Side-chain changes in a nanobody designed against RsfS

The target was ribosomal silencing factor RsfS from Calditerrivibrio nitroreducens: MIEEVLRKIKEKLLEKMAENVVIYKIKEVSSIADYLIICTGNSDTHIKSLADYAEEVCKEQNLTKLKDEGYGISRWVCIDFGSILIHIMGKQEREYYKLESIWGACDKVEV

The starting binder was a 113-residue nanobody: QVQLQESGGGLVQAGGSLRLSCAASGNTLYLDDLGWYRQAPGKEREFVAAIISGGVIKYADSVKGRFTISRDNAKNTVYLQMNSLKPEDTAVYYCASLLWNYWGQGTQVTVSS

Co-folded model of the target and the binder:
Amino acid sequence: MIEEVLRKIKEKLLEKMAENVVIYKIKEVSSIADYLIICTGNSDTHIKSLADYAEEVCKEQNLTKLKDEGYGISRWVCIDFGSILIHIMGKQEREYYKLESIWGACDKVEV
Amino acid sequence: QVQLQESGGGLVQAGGSLRLSCAASGNTLYLDDLGWYRQAPGKEREFVAAIISGGVIKYADSVKGRFTISRDNAKNTVYLQMNSLKPEDTAVYYCASLLWNYWGQGTQVTVSS
């Protein structure tokens, strides 16, 4: 069930040319989510577009958006769909902030 | 929303110590990870240390053994104890929760030789 939802999100992001889409299972260390999806967009416009597509897929899967950050002029958008957090980052920002150095010990989800 | 406020920065001589604090306020139920990042003039912002719910602690290699992160959940405050400071540690230190892209305004640490 959740694996199918994660797969649909990943497939849509890849279809829309997101780079390096990775899913971490963070349930054991997080109090507010079960899964963290990180992907890369190549421009501000592309990042916003990926966020919109992620929202469409999540809406189709009956997930309610609880919160978002960064939808303005930003190289980093973060969206909360309850058990799933989605981060869409520019390549430079993803490498610079090293979000995955914090979460890299968590299991990756292959879907 | 959530606000992060750093304090405890200042000027210190090499070999000295400082303790930084990061107080979180607002809807702190969204604070799952808290950490410290720093940015030196002309350099990229870099990870320093983080503490995650459940007690998981991570350090950058450059600060291991010298810096200690701790958390007081009752006060929603994270501390960074910085010992054996070097001029290379000079930077603006930011408190952050990356899971939600929350950042403080930063506190300056200057280590003189």
């Amino acid at each position: 069930m959740i694996e199918e939802v994660l797969r649909k999100i990943k497939e849509k992001l890849l279809e829309k040319m997101a780079e390096n889409v990775v899913i971490y299972k963070i349930k054991e260390v997080s109090s507010i989510a079960d899964y963290l999806i990180i992907c890369t967009g190549n421009s501000d416009t592309h990042i916003k577009s990926l966020a919109d597509y992620a929202e469409e897929v999540c809406k189709e899967q009956n997930l309610t958006k609880l919160k978002d950050e960064g939808y303005g002029i930003s190289r980093w958008v973060c969206i909360d769909f309850g058990s799933i957090l989605i981060h869409i980052m520019g390549k430079q920002e993803r490498e610079y902030y090293k979000l995955e150095s914090i979460w890299g010990a968590c299991d990756k989800v292959e879907v | 929303q959530v606000q992060l406020q750093e304090s405890g920065g200042g000027l210190v001589q090499a070999g000295g110590s400082l303790r930084l604090s990061c107080a979180a306020s607002g809807n702190t139920l969204y604070l799952d990870d808290l950490g410290w990042y720093r940015q030196a003039p002309g350099k990229e912002r870099e990870f320093v240390a983080a503490i995650i719910s459940g007690g998981v602690i991570k350090y950058a290699d450059s600060v291991k053994g010298r810096f200690t992160i701790s958390r007081d959940n009752a006060k929603n405050t994270v501390y960074l104890q910085m010992n054996s400071l070097k001029p290379e540690d000079t930077a603006v230190y930011y408190c952050a929760s990356l899971l939600w892209n929350y950042w403080g305004q930063g506190t300056q640490v200057t280590v003189s030789s």

The target site comprised loops around Val29 to Ile32 and Lys98 to Trp103, plus strands bearing Lys67, Glu69, Trp76, Asp80 and His87. Numbering is sequential along each chain, with no antibody scheme. Every structure and binding verdict here came from prediction, not measurement. Each round modified the best design so far, called the reference.

In round 1, the D32N form was predicted to perform far better than the start and became the reference. The start had no reliably placed complex, whereas the new CDR1 Asn32 rested against target Ile32. Losing a charge beside that hydrophobic residue may have helped.

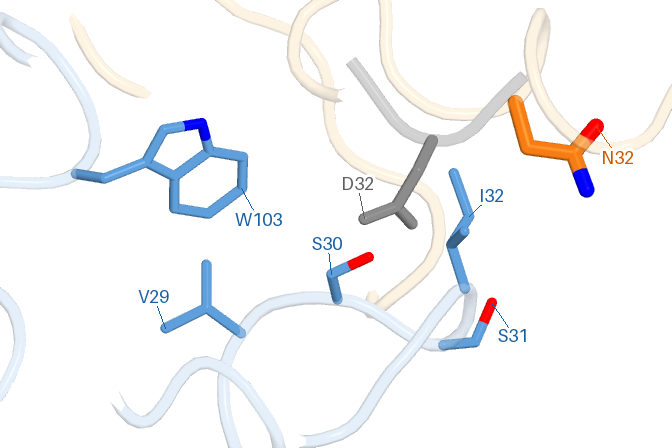
D32N near target Ser31 and Ile32, with the old side chain gray, the new one orange and target residues blue. These views use one predicted model apiece and draw its polar contacts as dashes; the text goes by what most predictions agree on, which may be fewer bonds.

Round 2's N101R variant was expected to bind more strongly and was carried forward. In CDR3, Asn101 had touched target Trp76 and Cys78. Arginine kept both and reached Glu69, whose negative charge plausibly suited it, although no salt bridge was modelled.

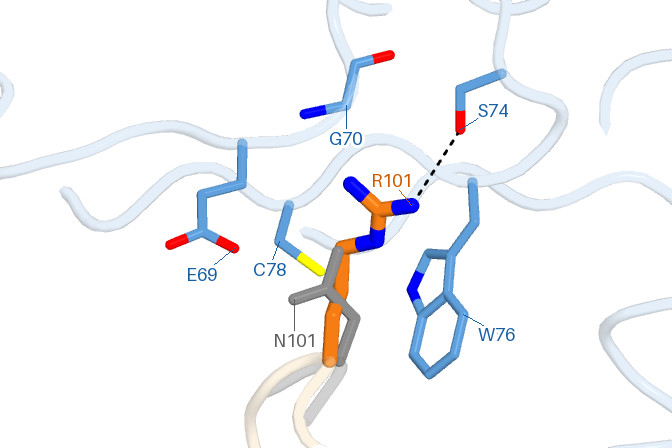
N101R beside target Glu69, Trp76 and Cys78.

R101V, in round 3, appeared highly detrimental to predicted binding. Valine touched the same target residues, so arginine's charge or length probably mattered more than contact alone. Binder Asn32 also left target Ile32.

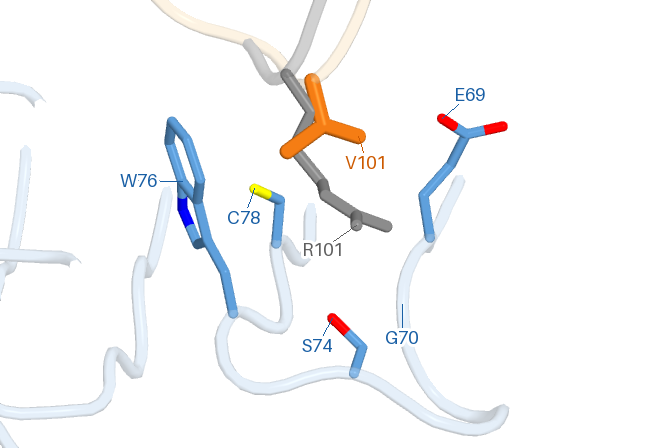
R101V beside target Glu69, Trp76 and Cys78.

Round 4 evaluated W100H, which badly hurt computed binding. CDR3 Trp100 had spread across target Lys67 to Glu69 and Cys78 to Asp80, hydrogen bonding to Glu69. Histidine met only Asp80 and Leu85, its ring apparently too small to span these strands.

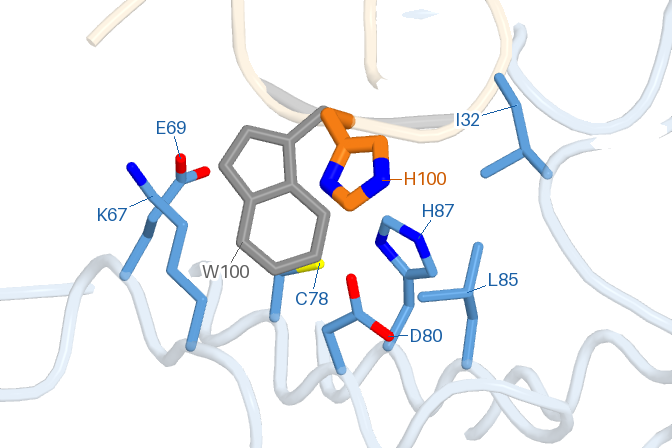
W100H among target Lys67, Glu69, Asp80 and Leu85.

Calculations in round 5 indicated that L98G strongly disfavored complex formation. CDR3 Leu98 had leaned on target Trp103 and hydrogen bonded to it through its own backbone. With glycine the binder could not be placed reliably, leaving the cause uncertain.

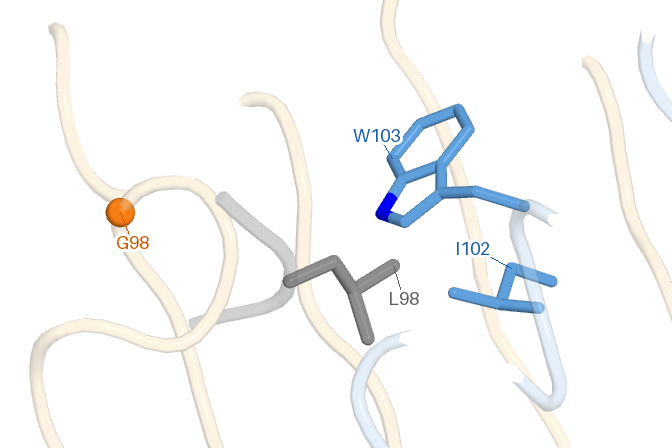
L98G laid onto the earlier design's pose, near target Ile102 and Trp103.

Introducing G54K+L98G in round 6 left predicted affinity about unchanged, and the reference stayed. In CDR2, Gly54 had only grazed target Val29. Lys54 lay along Val29 to Ser31 and hydrogen bonded to the backbones of Lys27 and Val29. Binder Gly98 kept the backbone bond to target Trp103 without the packing. Given round 5, G54K seemed to compensate for L98G.

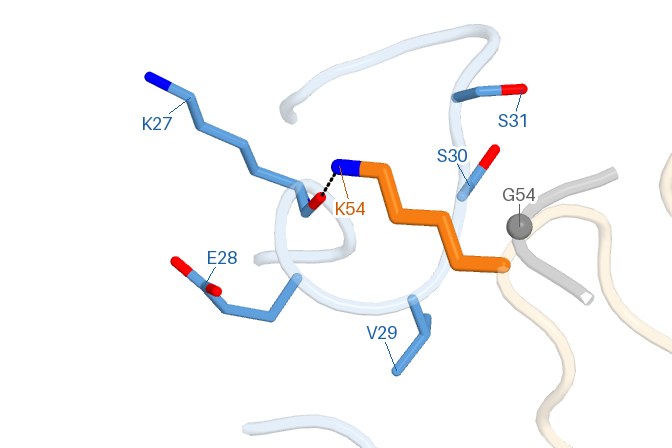
G54K along target Lys27 to Ser31.

In round 7, the Y30S form performed far worse than the reference in the model. CDR1 Tyr30 had contacted target Ile32, Lys67 and Asp80, with a hydrogen bond to Asp80. Serine, presumably too short to bridge loop and strands, merely brushed target Ser31.

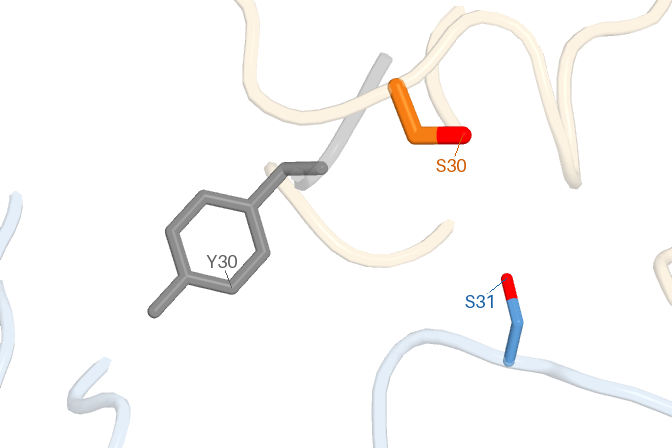
Y30S near target Ser31, with the old binder laid onto the new pose.

The L99G variant of round 8 was expected to bind more weakly. CDR3 Leu99 had nestled among target Ile26, Ile32, Leu36, Leu85 and Trp103. Glycine retained only its backbone hydrogen bond to target His87, probably leaving this hydrophobic pocket empty.

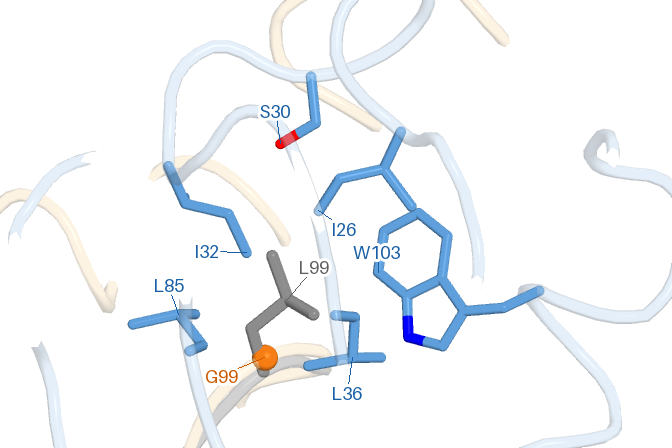
L99G amid target Ile26, Ile32, Leu36, Leu85 and Trp103.

L99P, in round 9, appeared very damaging to modelled binding. Proline kept the bond to target His87 and touched Leu85 and Trp103, but missed Ile26, Ile32 and Leu36. Its rigid ring may also have disturbed nearby loops, since binder Tyr30 stopped packing against target Asp80.

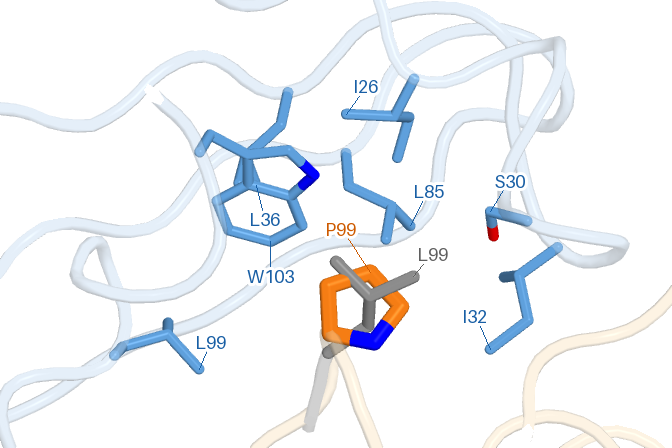
L99P amid target Ile26, Leu36, Leu85 and Trp103.

Binding was computed for R101Y in round 10, and it suffered greatly. Tyrosine kept arginine's target partners, adding Gly70 and a hydrogen bond to Ser74. However, the positive charge was gone and binder Trp100 lost its hydrogen bond to target Glu69, which may have outweighed those gains.

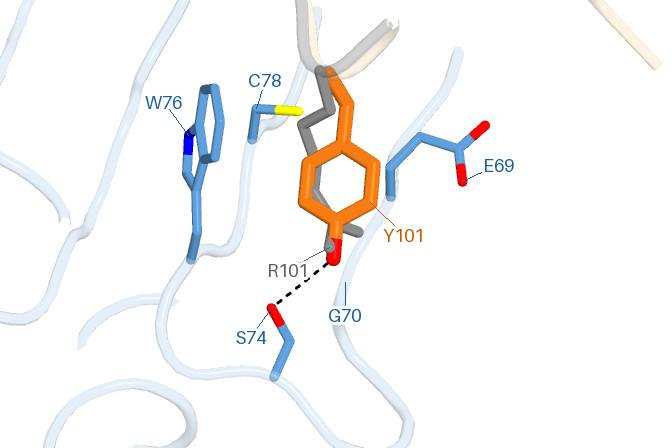
R101Y beside target Glu69, Gly70, Ser74 and Trp76.

In round 11, calculations indicated that I52T+L99F favored complex formation, and both substitutions joined the reference. CDR2 Ile52 had touched target Val29, Ser30, Ile102 and Trp103, while threonine kept only Val29 and hydrogen bonded to its backbone. Binder Phe99 occupied the hydrophobic pocket, trading target Leu85 for Ser30 and preserving the His87 bond. This round alone could not divide the credit.

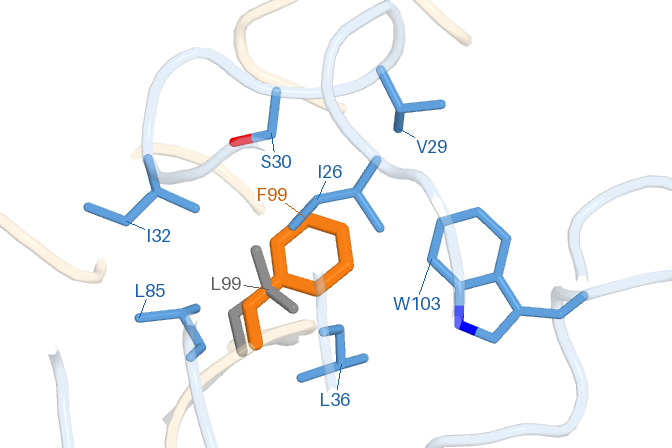
L99F amid target Ile26, Ser30, Ile32, Leu36 and Trp103.

Introducing S97F in round 12 sharply decreased predicted affinity. At this CDR3 position, both side chains scarcely reached target Leu99. The damage was probably indirect, with the added bulk shifting its neighbors: binder Tyr30 lost packing against target Asp80, and binder Phe99 against target Leu36.

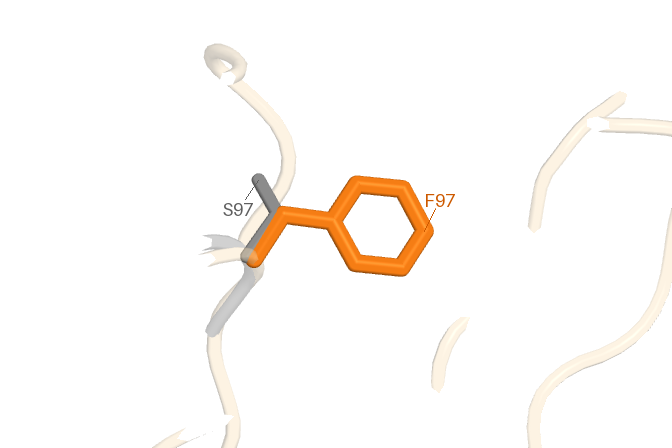
S97F, with no target residue close enough to draw.

Round 13's T52Q form was predicted to perform worse than the reference. Glutamine still touched target Val29 but lost threonine's hydrogen bond to its backbone, perhaps because the longer side chain misplaced the polar group. New contacts from binder Ala50 and Lys58 to target Ile102 did not make up the difference.

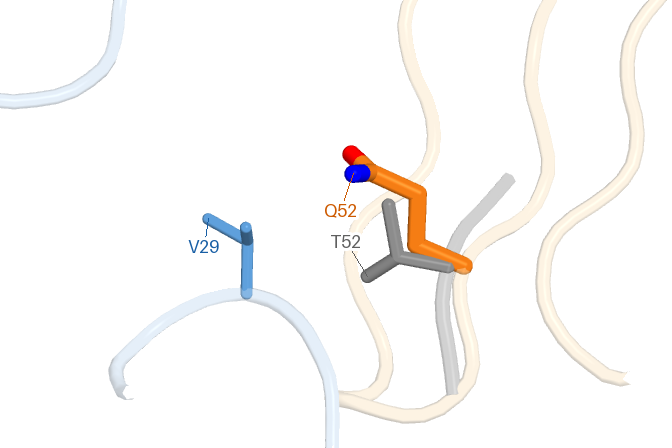
T52Q next to target Val29.

In round 14, the F99L variant was expected to bind far more weakly. Leucine regained target Leu85 and lost Ser30, a modest exchange for so large a drop. Because binder Thr52 remained, this reversal isolated the value of phenylalanine in that background, where its larger ring probably filled the pocket better.

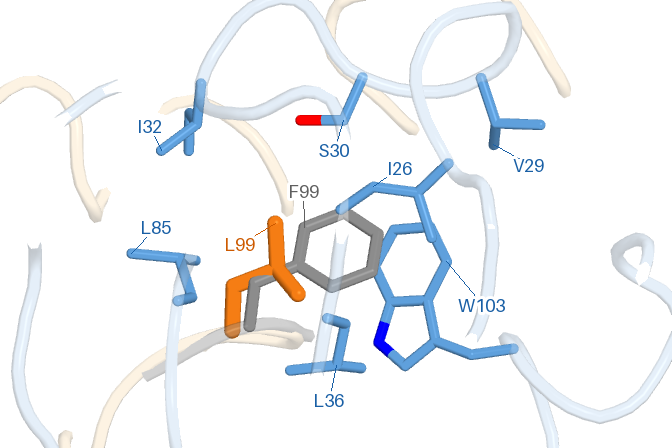
F99L amid target Ile26, Ser30, Leu36, Leu85 and Trp103.

Y30N appeared detrimental to computed binding in round 15. Asparagine only skimmed target Ile32 and Lys67 and lost the hydrogen bond to Asp80. As with serine, polarity without reach seemed insufficient.

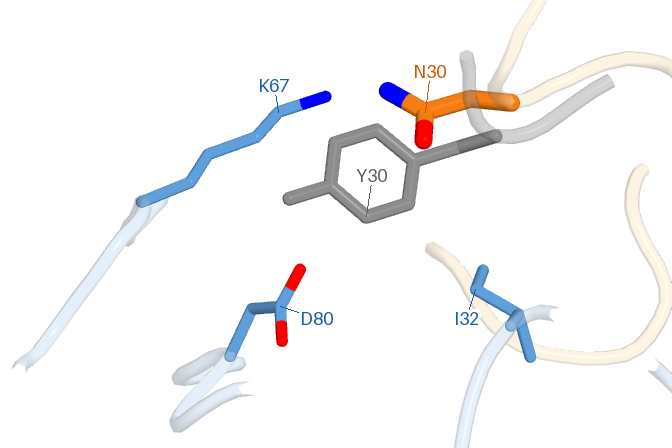
Y30N near target Ile32, Lys67 and Asp80.

Round 16 evaluated Y30W+S53N, which hurt predicted binding. Binder Trp30 preserved the contacts with target Lys67 and Asp80, including the hydrogen bond, but lost Ile32. CDR2 Ser53 had hydrogen bonded to target Ser30 and Ser31, whereas asparagine hardly met Ser31. Binder Gly54 also lost its backbone bond to target Val29. Either substitution could have been responsible.

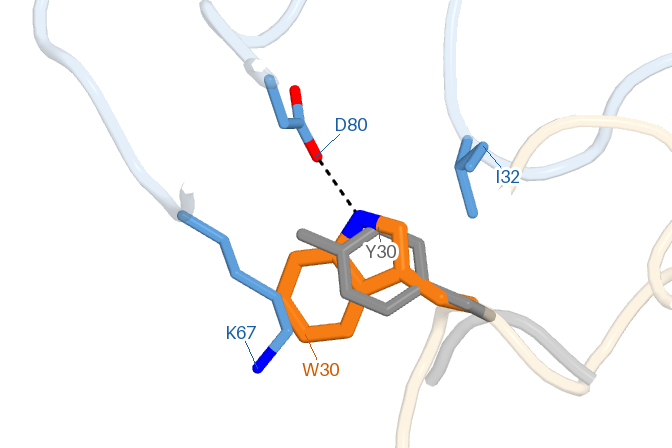
Y30W near target Ile32, Lys67 and Asp80.

Calculations for round 17 indicated that W100V strongly disfavored the complex. Valine touched just target Cys78 and Leu85, giving up Lys67, Ile79, Asp80 and the hydrogen-bonded Glu69. Together with histidine, this suggested that the strands needed tryptophan's broad ring and its hydrogen bond donor.

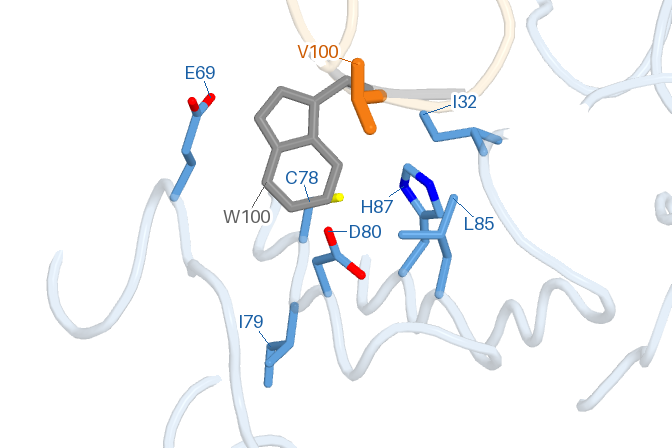
W100V among target Glu69, Cys78, Asp80 and Leu85.

Introducing D33N+R101T in round 18 greatly lowered modelled affinity. CDR1 Asn33 kept aspartate's hydrogen bond to target Ser30, while binder Thr101 held target Trp76 and Cys78 but lost Glu69. Binder Ser53 also lost its bonds to target Ser30 and Ser31. The result fitted earlier replacements of Arg101, though neither substitution was isolated.

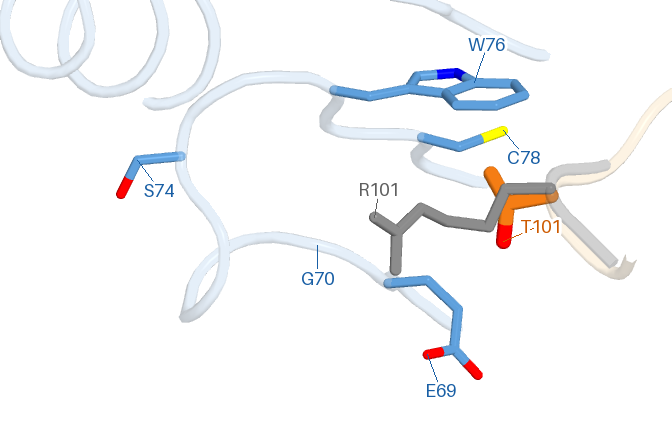
R101T beside target Glu69, Trp76 and Cys78.

In round 19, the D33Y form was computed to perform far worse than the reference. Tyrosine exchanged the hydrogen bond to target Ser30 for packing against Val29 and Ile102. Binder Thr52 and Ser53 also lost hydrogen bonds to target Val29 through Ser31, suggesting that the ring disrupted a close-fitting polar network.

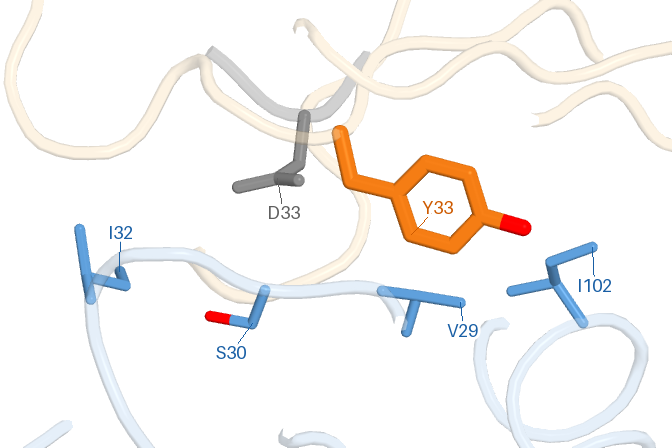
D33Y near target Val29, Ser30 and Ile102.

The best design came from round 11, carried D32N+I52T+L99F+N101R, and was predicted to bind far better than the start, with a confidently modelled interface: QVQLQESGGGLVQAGGSLRLSCAASGNTLYLNDLGWYRQAPGKEREFVAAITSGGVIKYADSVKGRFTISRDNAKNTVYLQMNSLKPEDTAVYYCASLFWRYWGQGTQVTVSS

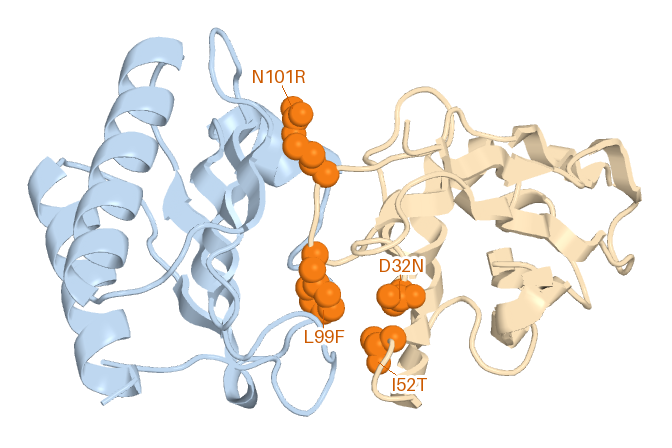
The whole final complex, with the target pale blue, the binder pale orange and side chains that differ from the start as orange spheres.

Overall, the predictions favored a binder anchored by large CDR3 side chains: Phe99 in the hydrophobic pocket, Trp100 across the strands, and the long, positive Arg101 beside target Glu69. They also favored keeping binder Leu98 against target Ile102, and binder Tyr30 bridging target Ile32 and Asp80. Neutral asparagine was preferred to aspartate at binder position 32, although it made no direct contact in the final complex.

Along target Val29 to Ser31, the models favored small hydrogen bonding side chains, supplied by binder Asp33, Thr52 and Ser53. The framework completed the interface, including a salt bridge from binder Glu44 to target Lys98, though no framework position was varied. The predictions argued against shrinking binder positions 30, 99 or 100, placing glycine at 98 without compensation, removing the arginine at 101, or adding aromatic bulk at 33 or 97.